Designing a minibinder against PTS sugar transporter subunit IIA

How can a small helical protein cover a surface where greasy side chains lie among charged ones? This site on PTS sugar transporter subunit IIA, from Deferribacterales, mixes aliphatic residues with several lysines and arginines. Covering the former releases water favorably, while taking water away from the latter carries a cost.

The target sequence is: MNLSDYIDGERVILSLSSQDKDSAIREMVSFLDGKNALSDAESALKALFEREKLGSTGVGEEIAIPHAKLAIDDLVMLMAFSEGLPFQSADGKDVKILFLVLAPEKQMNLHLKTLAKISRLVKATDFRDRVLGAKSAQEVCLILREEEQKL

The starting binder, 67 residues long, is: SAEEFFRNAIEIVKNADTVEILRKVYRDYLRMLPKLTAPPFSPLLLVMSEIKPYLDEQAKKEKAANQ

Co-folded model of the target and the binder:
Amino acid sequence: MNLSDYIDGERVILSLSSQDKDSAIREMVSFLDGKNALSDAESALKALFEREKLGSTGVGEEIAIPHAKLAIDDLVMLMAFSEGLPFQSADGKDVKILFLVLAPEKQMNLHLKTLAKISRLVKATDFRDRVLGAKSAQEVCLILREEEQKL
Amino acid sequence: SAEEFFRNAIEIVKNADTVEILRKVYRDYLRMLPKLTAPPFSPLLLVMSEIKPYLDEQAKKEKAANQ
């Protein structure tokens, strides 16, 4: 599977208006709901908040990967950007890049594989540094496609 | 090196197709943790936090199925 198959120009928020973790998660779910990407936005919110309570999904280096498992048939993903969100990240830094991942409950390996692939993308490529300079959703998607090919 | 181990562990999880592969990588991760001289790769910690409860659930199902 390729991340660039799930994150097109309709799945990018260049600038979140929210200024905290809970509001950012709500804004991202509302965006997906407005794109008709979710059959049950409240179920998605509940699952994301329940996962976050177990420990922050801020992985450090200004990146967070909020994620949950749902009763859905395929991955739903979104990238979002902020000038800096408090996210209780592992390294204490505010978050600028968010990957939202909603994965099918019935495909446990797909969930793990997606998280592992995002982890490789952000640590083993130039993705983070390039995407912080992006000025459009189309540029974000191009950078994602190019850097993912290096994996 | 520790970086090689962590890179390999993520790649194994990315490509895993059996529970046994995930068990092995989680055991190896636990063995490597005390040997680290540098902070662990943080995305690996997130991935491992999702693997452990999954493996615990699979072990319970296997015990019940063998009764």

All structures and outcomes here are computed, so they are plausible estimates and not measurements. Each mutant is compared with the baseline, meaning the best design so far.

Problem 1. If we put asparagine in place of Glu11, should we expect the binder to improve? Solution. No, expect no meaningful change. Glu11, in the binder's first helix, forms a salt bridge with the target's Arg120. Asparagine hydrogen-bonds to that arginine and rests against it, which may make up for the lost charge pair. The baseline keeps Glu11.

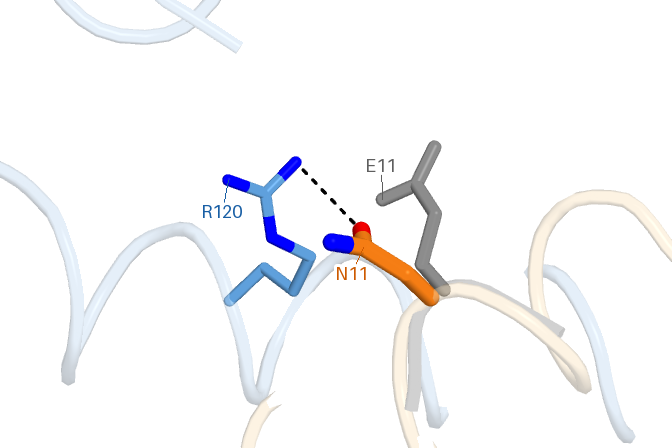
Asparagine in place of Glu11 near the target's Arg120, with the old side chain gray, the new one orange and target residues blue. Each close-up shows one of several predicted models, with close polar atoms joined by dashes; the text follows the consensus of the predictions, so the two can differ.

Problem 2. Does the mutant with glutamate in place of Asn15 still hold onto the target as well as before? Solution. Yes, about as well, by prediction. Asn15 in the first helix only grazes the target's Lys113, and glutamate makes no lasting contact. The added charge apparently finds no partner, and Asn15 stays.

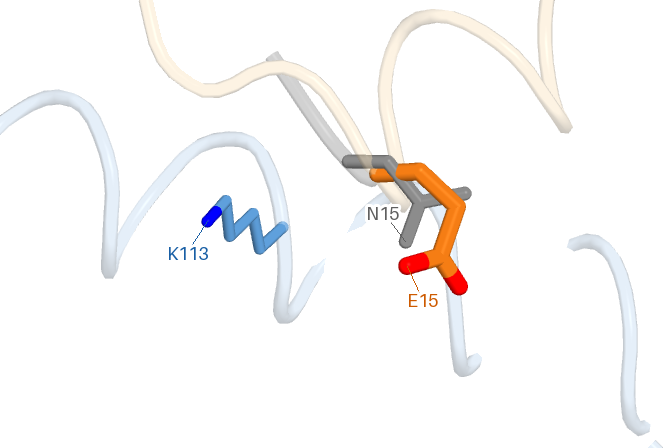
Glutamate in place of Asn15, with the target's Lys113.

Problem 3. Is methionine in place of Leu46 likely to hurt the interaction? Solution. No, the predicted interaction stays about the same. Leu46, in the binder's third helix, sits against the target's Thr57, Val59, Ile65 and His67. Methionine trades Thr57 for Leu115, while the binder's Ser42 gains a hydrogen bond to the backbone of target Val59. Either hydrophobic side chain seems to suit this patch, and Leu46 is retained.

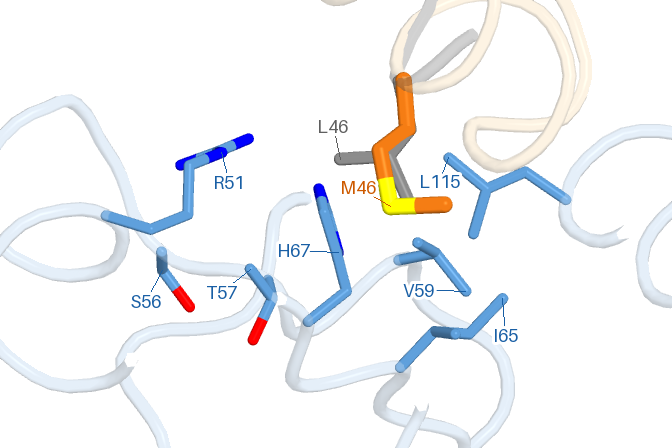
Methionine in place of Leu46, among target residues including Thr57, Val59, Ile65, His67 and Leu115.

Problem 4. Will aspartate in place of Lys14 let the binder engage the target more strongly? Solution. Yes, stronger binding is predicted. Lys14 in the first helix lies against the target's Lys117 and brings a positive charge close to its Arg120. Aspartate touches both and forms salt bridges with both. Turning repulsion into attraction probably explains the gain, and Asp14 enters the baseline.

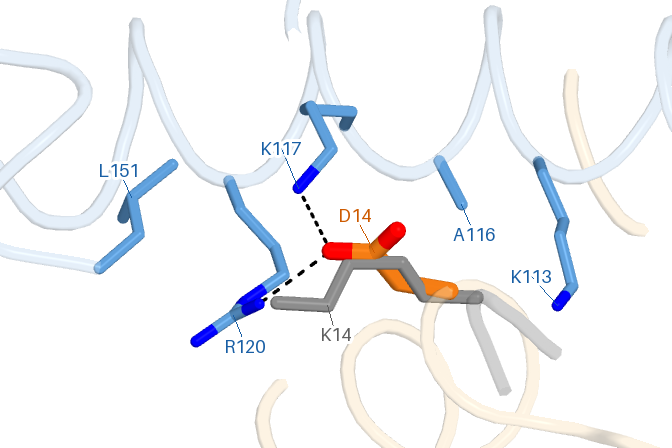
Aspartate in place of Lys14, with target residues including Lys113, Lys117 and Arg120.

Problem 5. Does serine in place of Tyr54 damage the interface? Solution. Yes, binding is expected to suffer. Tyr54 in the third helix covers the target's Met108, Asn109 and Leu112, whereas serine only brushes Met108, His111 and Leu112. Losing the ring's broad nonpolar surface seems to outweigh new contacts elsewhere, including a salt bridge from binder Glu57 to target Lys69. Tyr54 stays.

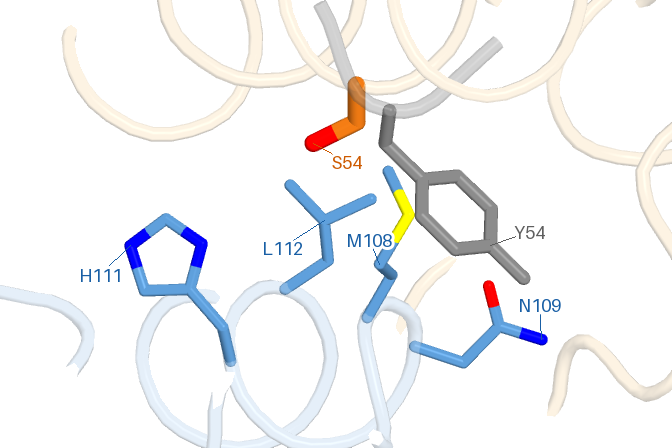
Serine in place of Tyr54, with the target's Met108, Asn109, His111 and Leu112.

Problem 6. With methionine in place of Phe6, should we expect an improvement? Solution. No, expect much the same binding. Phe6 in the first helix has no persistent contact with the target, and methionine only just reaches the target's Lys123. Neither appears to contribute much in this baseline, which is unchanged.

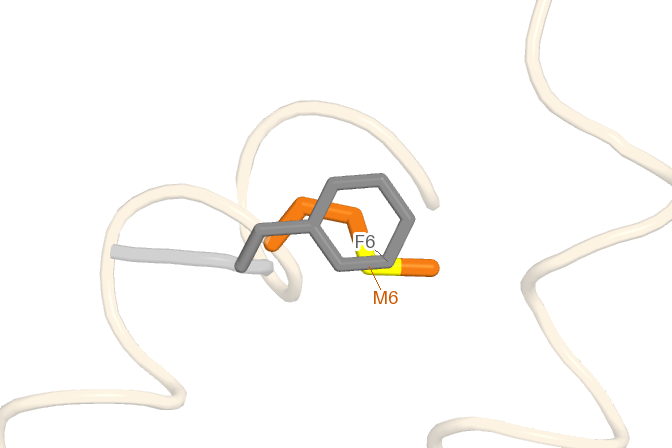
Methionine in place of Phe6, with no target residue near enough to be drawn.

Problem 7. With tyrosine in place of Phe6, leucine in place of Ile10 and valine in place of Ile51, does the binder hold on as well as before? Solution. Yes, and it is predicted to hold far better. Tyr6 now leans on the target's Lys123. Leu10, also in the first helix, keeps the target's Ser119 and Arg120 but gives up Ala116, and Val51 in the third helix meets target Leu112 as isoleucine does. The binder's Pro39 also gains contact with target Asp91. These modest shifts do not readily explain so large a gain, and no single mutation can take the credit. All three are carried forward.

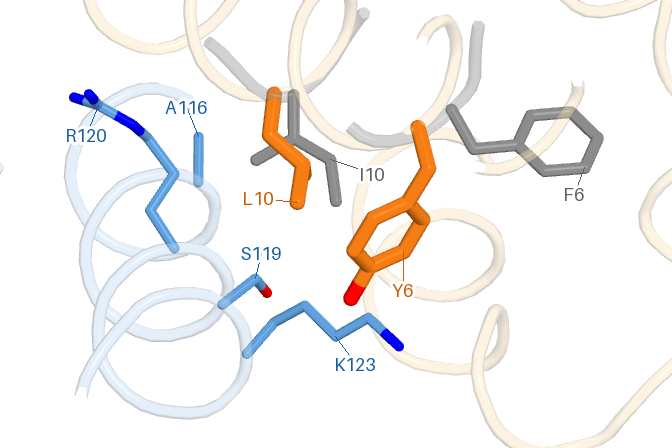
Leucine in place of Ile10 and tyrosine in place of Phe6, with the target's Ala116, Ser119, Arg120 and Lys123.

Problem 8. Is aspartate in place of Tyr6 likely to hurt the interaction? Solution. No, the modelled interaction is about the same. Ring packing against the target's Lys123 becomes a salt bridge. The binder's Leu10 and Phe41 also reach that lysine, while its Pro39 leaves target Asp91. The exchanges seem to balance, and the baseline keeps Tyr6.

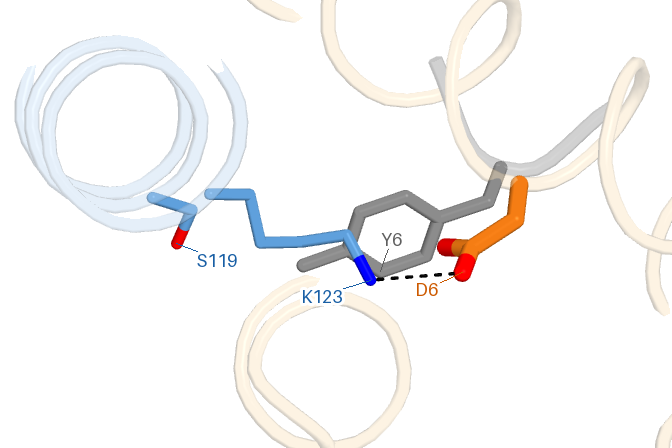
Aspartate in place of Tyr6, with the target's Ser119 and Lys123.

Problem 9. Will glutamate in place of Asp14, isoleucine in place of Pro43 and phenylalanine in place of Tyr54 let the binder engage more strongly? Solution. No, less strongly, according to the prediction. Glu14 keeps both salt bridges but no longer packs against the target's Arg120. In the third helix, Ile43 adds the target's Ser119 and Lys123 to proline's contact with Val59, and Phe54 covers target Met108 and Leu112 as tyrosine does. A looser fit of the longer acid or the loss of proline's rigidity could be responsible, but the effects cannot be separated. None is kept.

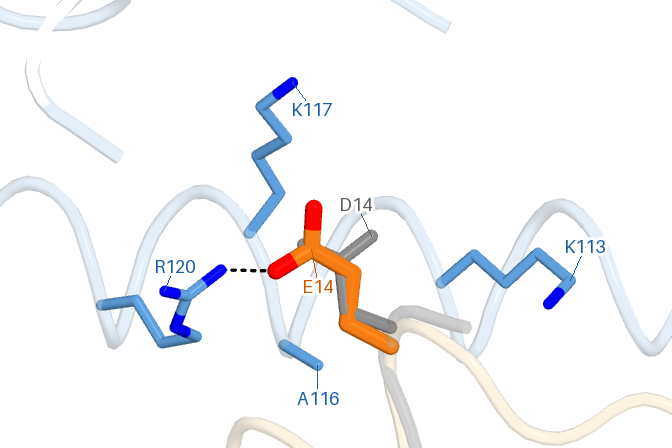
Glutamate in place of Asp14, with the target's Lys113, Ala116, Lys117 and Arg120.

Problem 10. Can you tell whether aspartate in place of Glu3 damages the interface? Solution. Binding is expected to hold. Neither acid, early in the first helix, stays in touch with the target. New contacts from binder Pro39 to target Ala90 and from binder Glu50 to target His111 bring no evident benefit, so Glu3 remains.

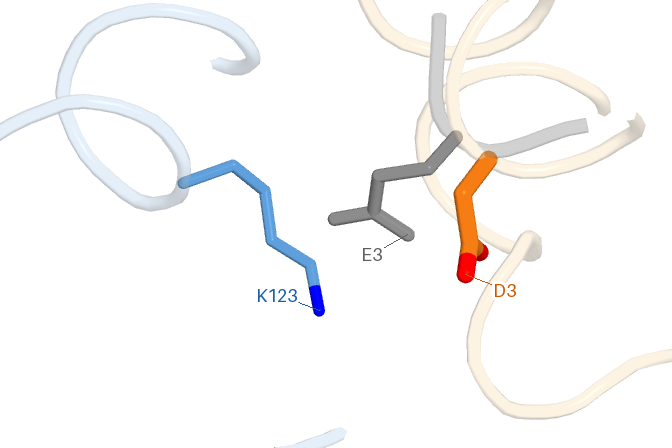
Aspartate in place of Glu3, with the target's Lys123.

Problem 11. If we introduce arginine in place of Tyr6, should the binder improve? Solution. No, expect no real change. Arginine gives up tyrosine's contact with the target's Lys123, perhaps because like charges keep apart. Contacts with the target's Asp91 and Val59 pass from the binder's Pro39, Ser42 and Pro43 to its Pro40 and Phe41. The tyrosine contact seems dispensable, though the baseline stands.

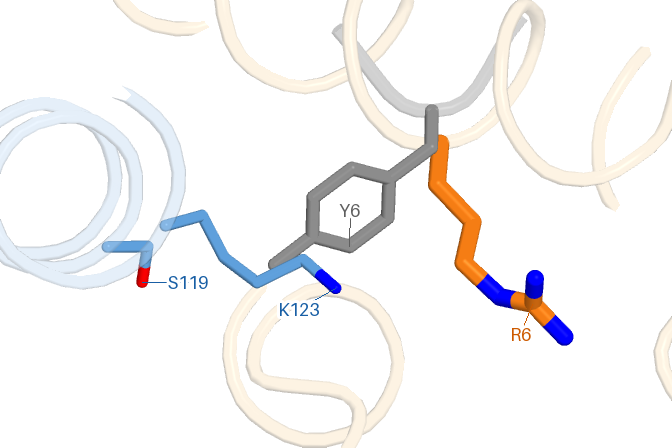
Arginine in place of Tyr6, with the target's Ser119 and Lys123.

Problem 12. Does the mutant with alanine in place of Ser42 hold onto the target as well as before? Solution. Yes, and even better, as computed. Both residues, early in the third helix, rest on the target's Val59, so the contacts alone do not explain the gain. Alanine favors helices, and its methyl group may suit a valine neighbor better than a hydroxyl does. Ala42 joins the baseline.

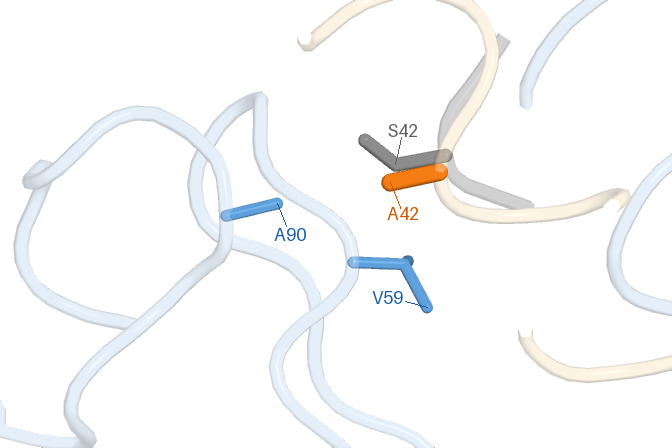
Alanine in place of Ser42, with the target's Val59 and Ala90.

Problem 13. Could you say whether glutamate in place of Leu10 is likely to hurt the interaction? Solution. Yes, it is predicted to hurt it badly. Leu10 lies against the target's Ser119 and Arg120. Glutamate leaves Arg120, hydrogen-bonds to Ser119 and forms a salt bridge with target Lys123. Elsewhere, binder Glu11 pairs with Arg120, and binder Pro39 loses target Asp91. The new polar bonds probably cannot repay the cost of losing nonpolar packing and partly burying a carboxylate. Leu10 stays.

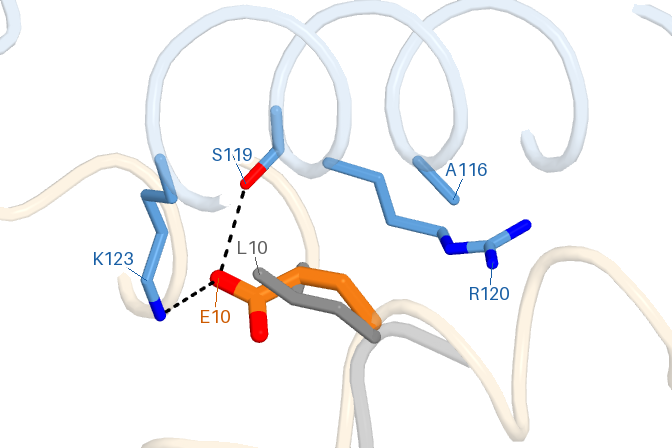
Glutamate in place of Leu10, with the target's Ala116, Ser119, Arg120 and Lys123.

Problem 14. Will glutamine in place of Asn15 let the binder engage more strongly? Solution. No, the expected strength is about the same. Both amides merely skim the target's Lys113 and Arg120. As with glutamate here, extra length seems to add nothing at the rim of the interface, and Asn15 is kept.

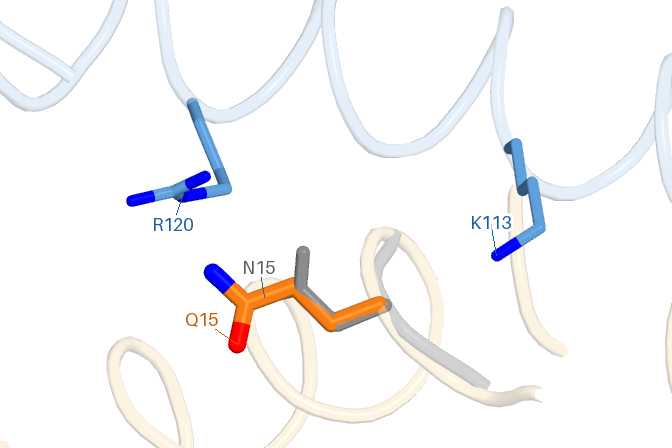
Glutamine in place of Asn15, with the target's Lys113 and Arg120.

Problem 15. Do arginine in place of Glu11, leucine in place of Val13 and lysine in place of Pro43 damage the interface? Solution. Yes, predicted binding suffers. Arg11 still touches the target's Arg120, but now with a like charge. Val13 in the first helix nestles against target Leu112 and Ala116, whereas leucine makes only glancing contact with Lys113 and Ala116. Lys43 keeps the target's Val59, exchanges Lys123 for Ser119 and Val122, and forms a salt bridge with Glu61. The binder's Asp14 also loses its backbone hydrogen bond to target Lys113. Any of the three mutations may contribute, and none is carried forward.

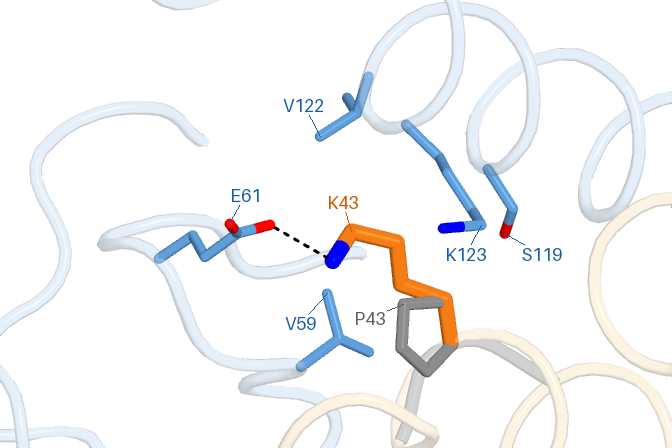
Lysine in place of Pro43, with the target's Val59, Glu61, Ser119, Val122 and Lys123.

Problem 16. If we put methionine in place of Tyr6, should we expect the binder to improve? Solution. Yes, improvement is expected. Both side chains lie against the target's Lys123, so the contacts offer no clear reason. Methionine makes no difference in mutant 6, but there it replaces phenylalanine and scarcely reaches the lysine. The intervening mutations may help its flexible chain settle in. Met6 is kept.

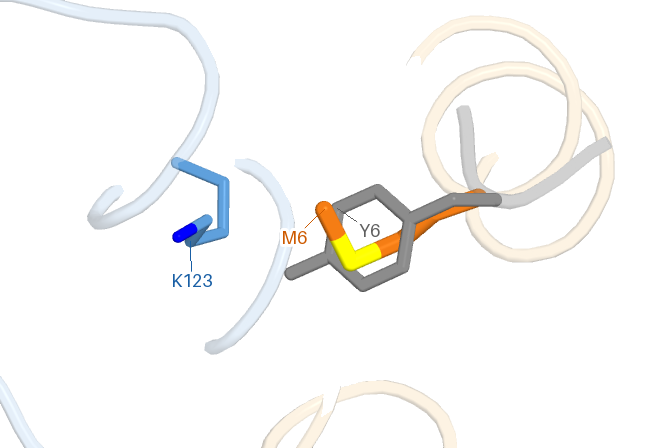
Methionine in place of Tyr6, with the target's Lys123.

The best design overall carries Met6, Leu10, Asp14, Ala42 and Val51. It is predicted to bind far better than the start, and its interface is modelled with confidence.

Its sequence is: SAEEFMRNALEIVDNADTVEILRKVYRDYLRMLPKLTAPPFAPLLLVMSEVKPYLDEQAKKEKAANQ

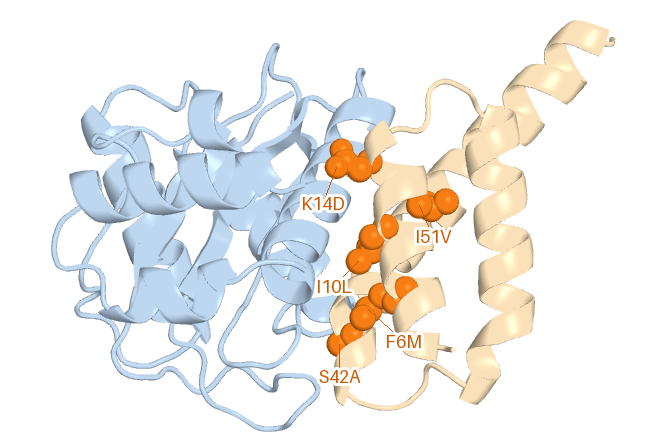
The whole final complex, with the target pale blue, the binder pale orange and the side chains that differ from the start as orange spheres.

What, then, does this target want? Along the binder's first helix, the predictions favor aspartate at position 14, pairing with the target's Lys117 and Arg120, and an aliphatic residue such as leucine at position 10, against its Ser119 and Arg120. The binder's compact Val13 covers target Leu112 and Ala116, while backbone hydrogen bonds from binder positions 14 and 16 hold target Lys113. Position 6 tolerates varied chemistry, with methionine preferred to tyrosine in the final setting, and positions 3 and 15 are indifferent to the mutations tried.

Along the third helix, the predictions favor largely nonpolar packing: Ala42 and Pro43 on the target's Val59, leucine or methionine at 46 by its Ile65 and His67, valines at 47 and 51 on its Leu115 and Leu112, and a large ring such as Tyr54 over its Met108 and Leu112. The binder's Glu50, never varied here, bonds to the target's Arg51 and His67.

The predictions argue against lysine at binder position 14, a small polar residue at 54 and especially glutamate at 10, despite the basic target residues nearby. Replacing Pro43 deserves caution, although both mutants that do so carry other mutations. An extra salt bridge does not by itself promise better predicted binding, particularly when it displaces hydrophobic packing.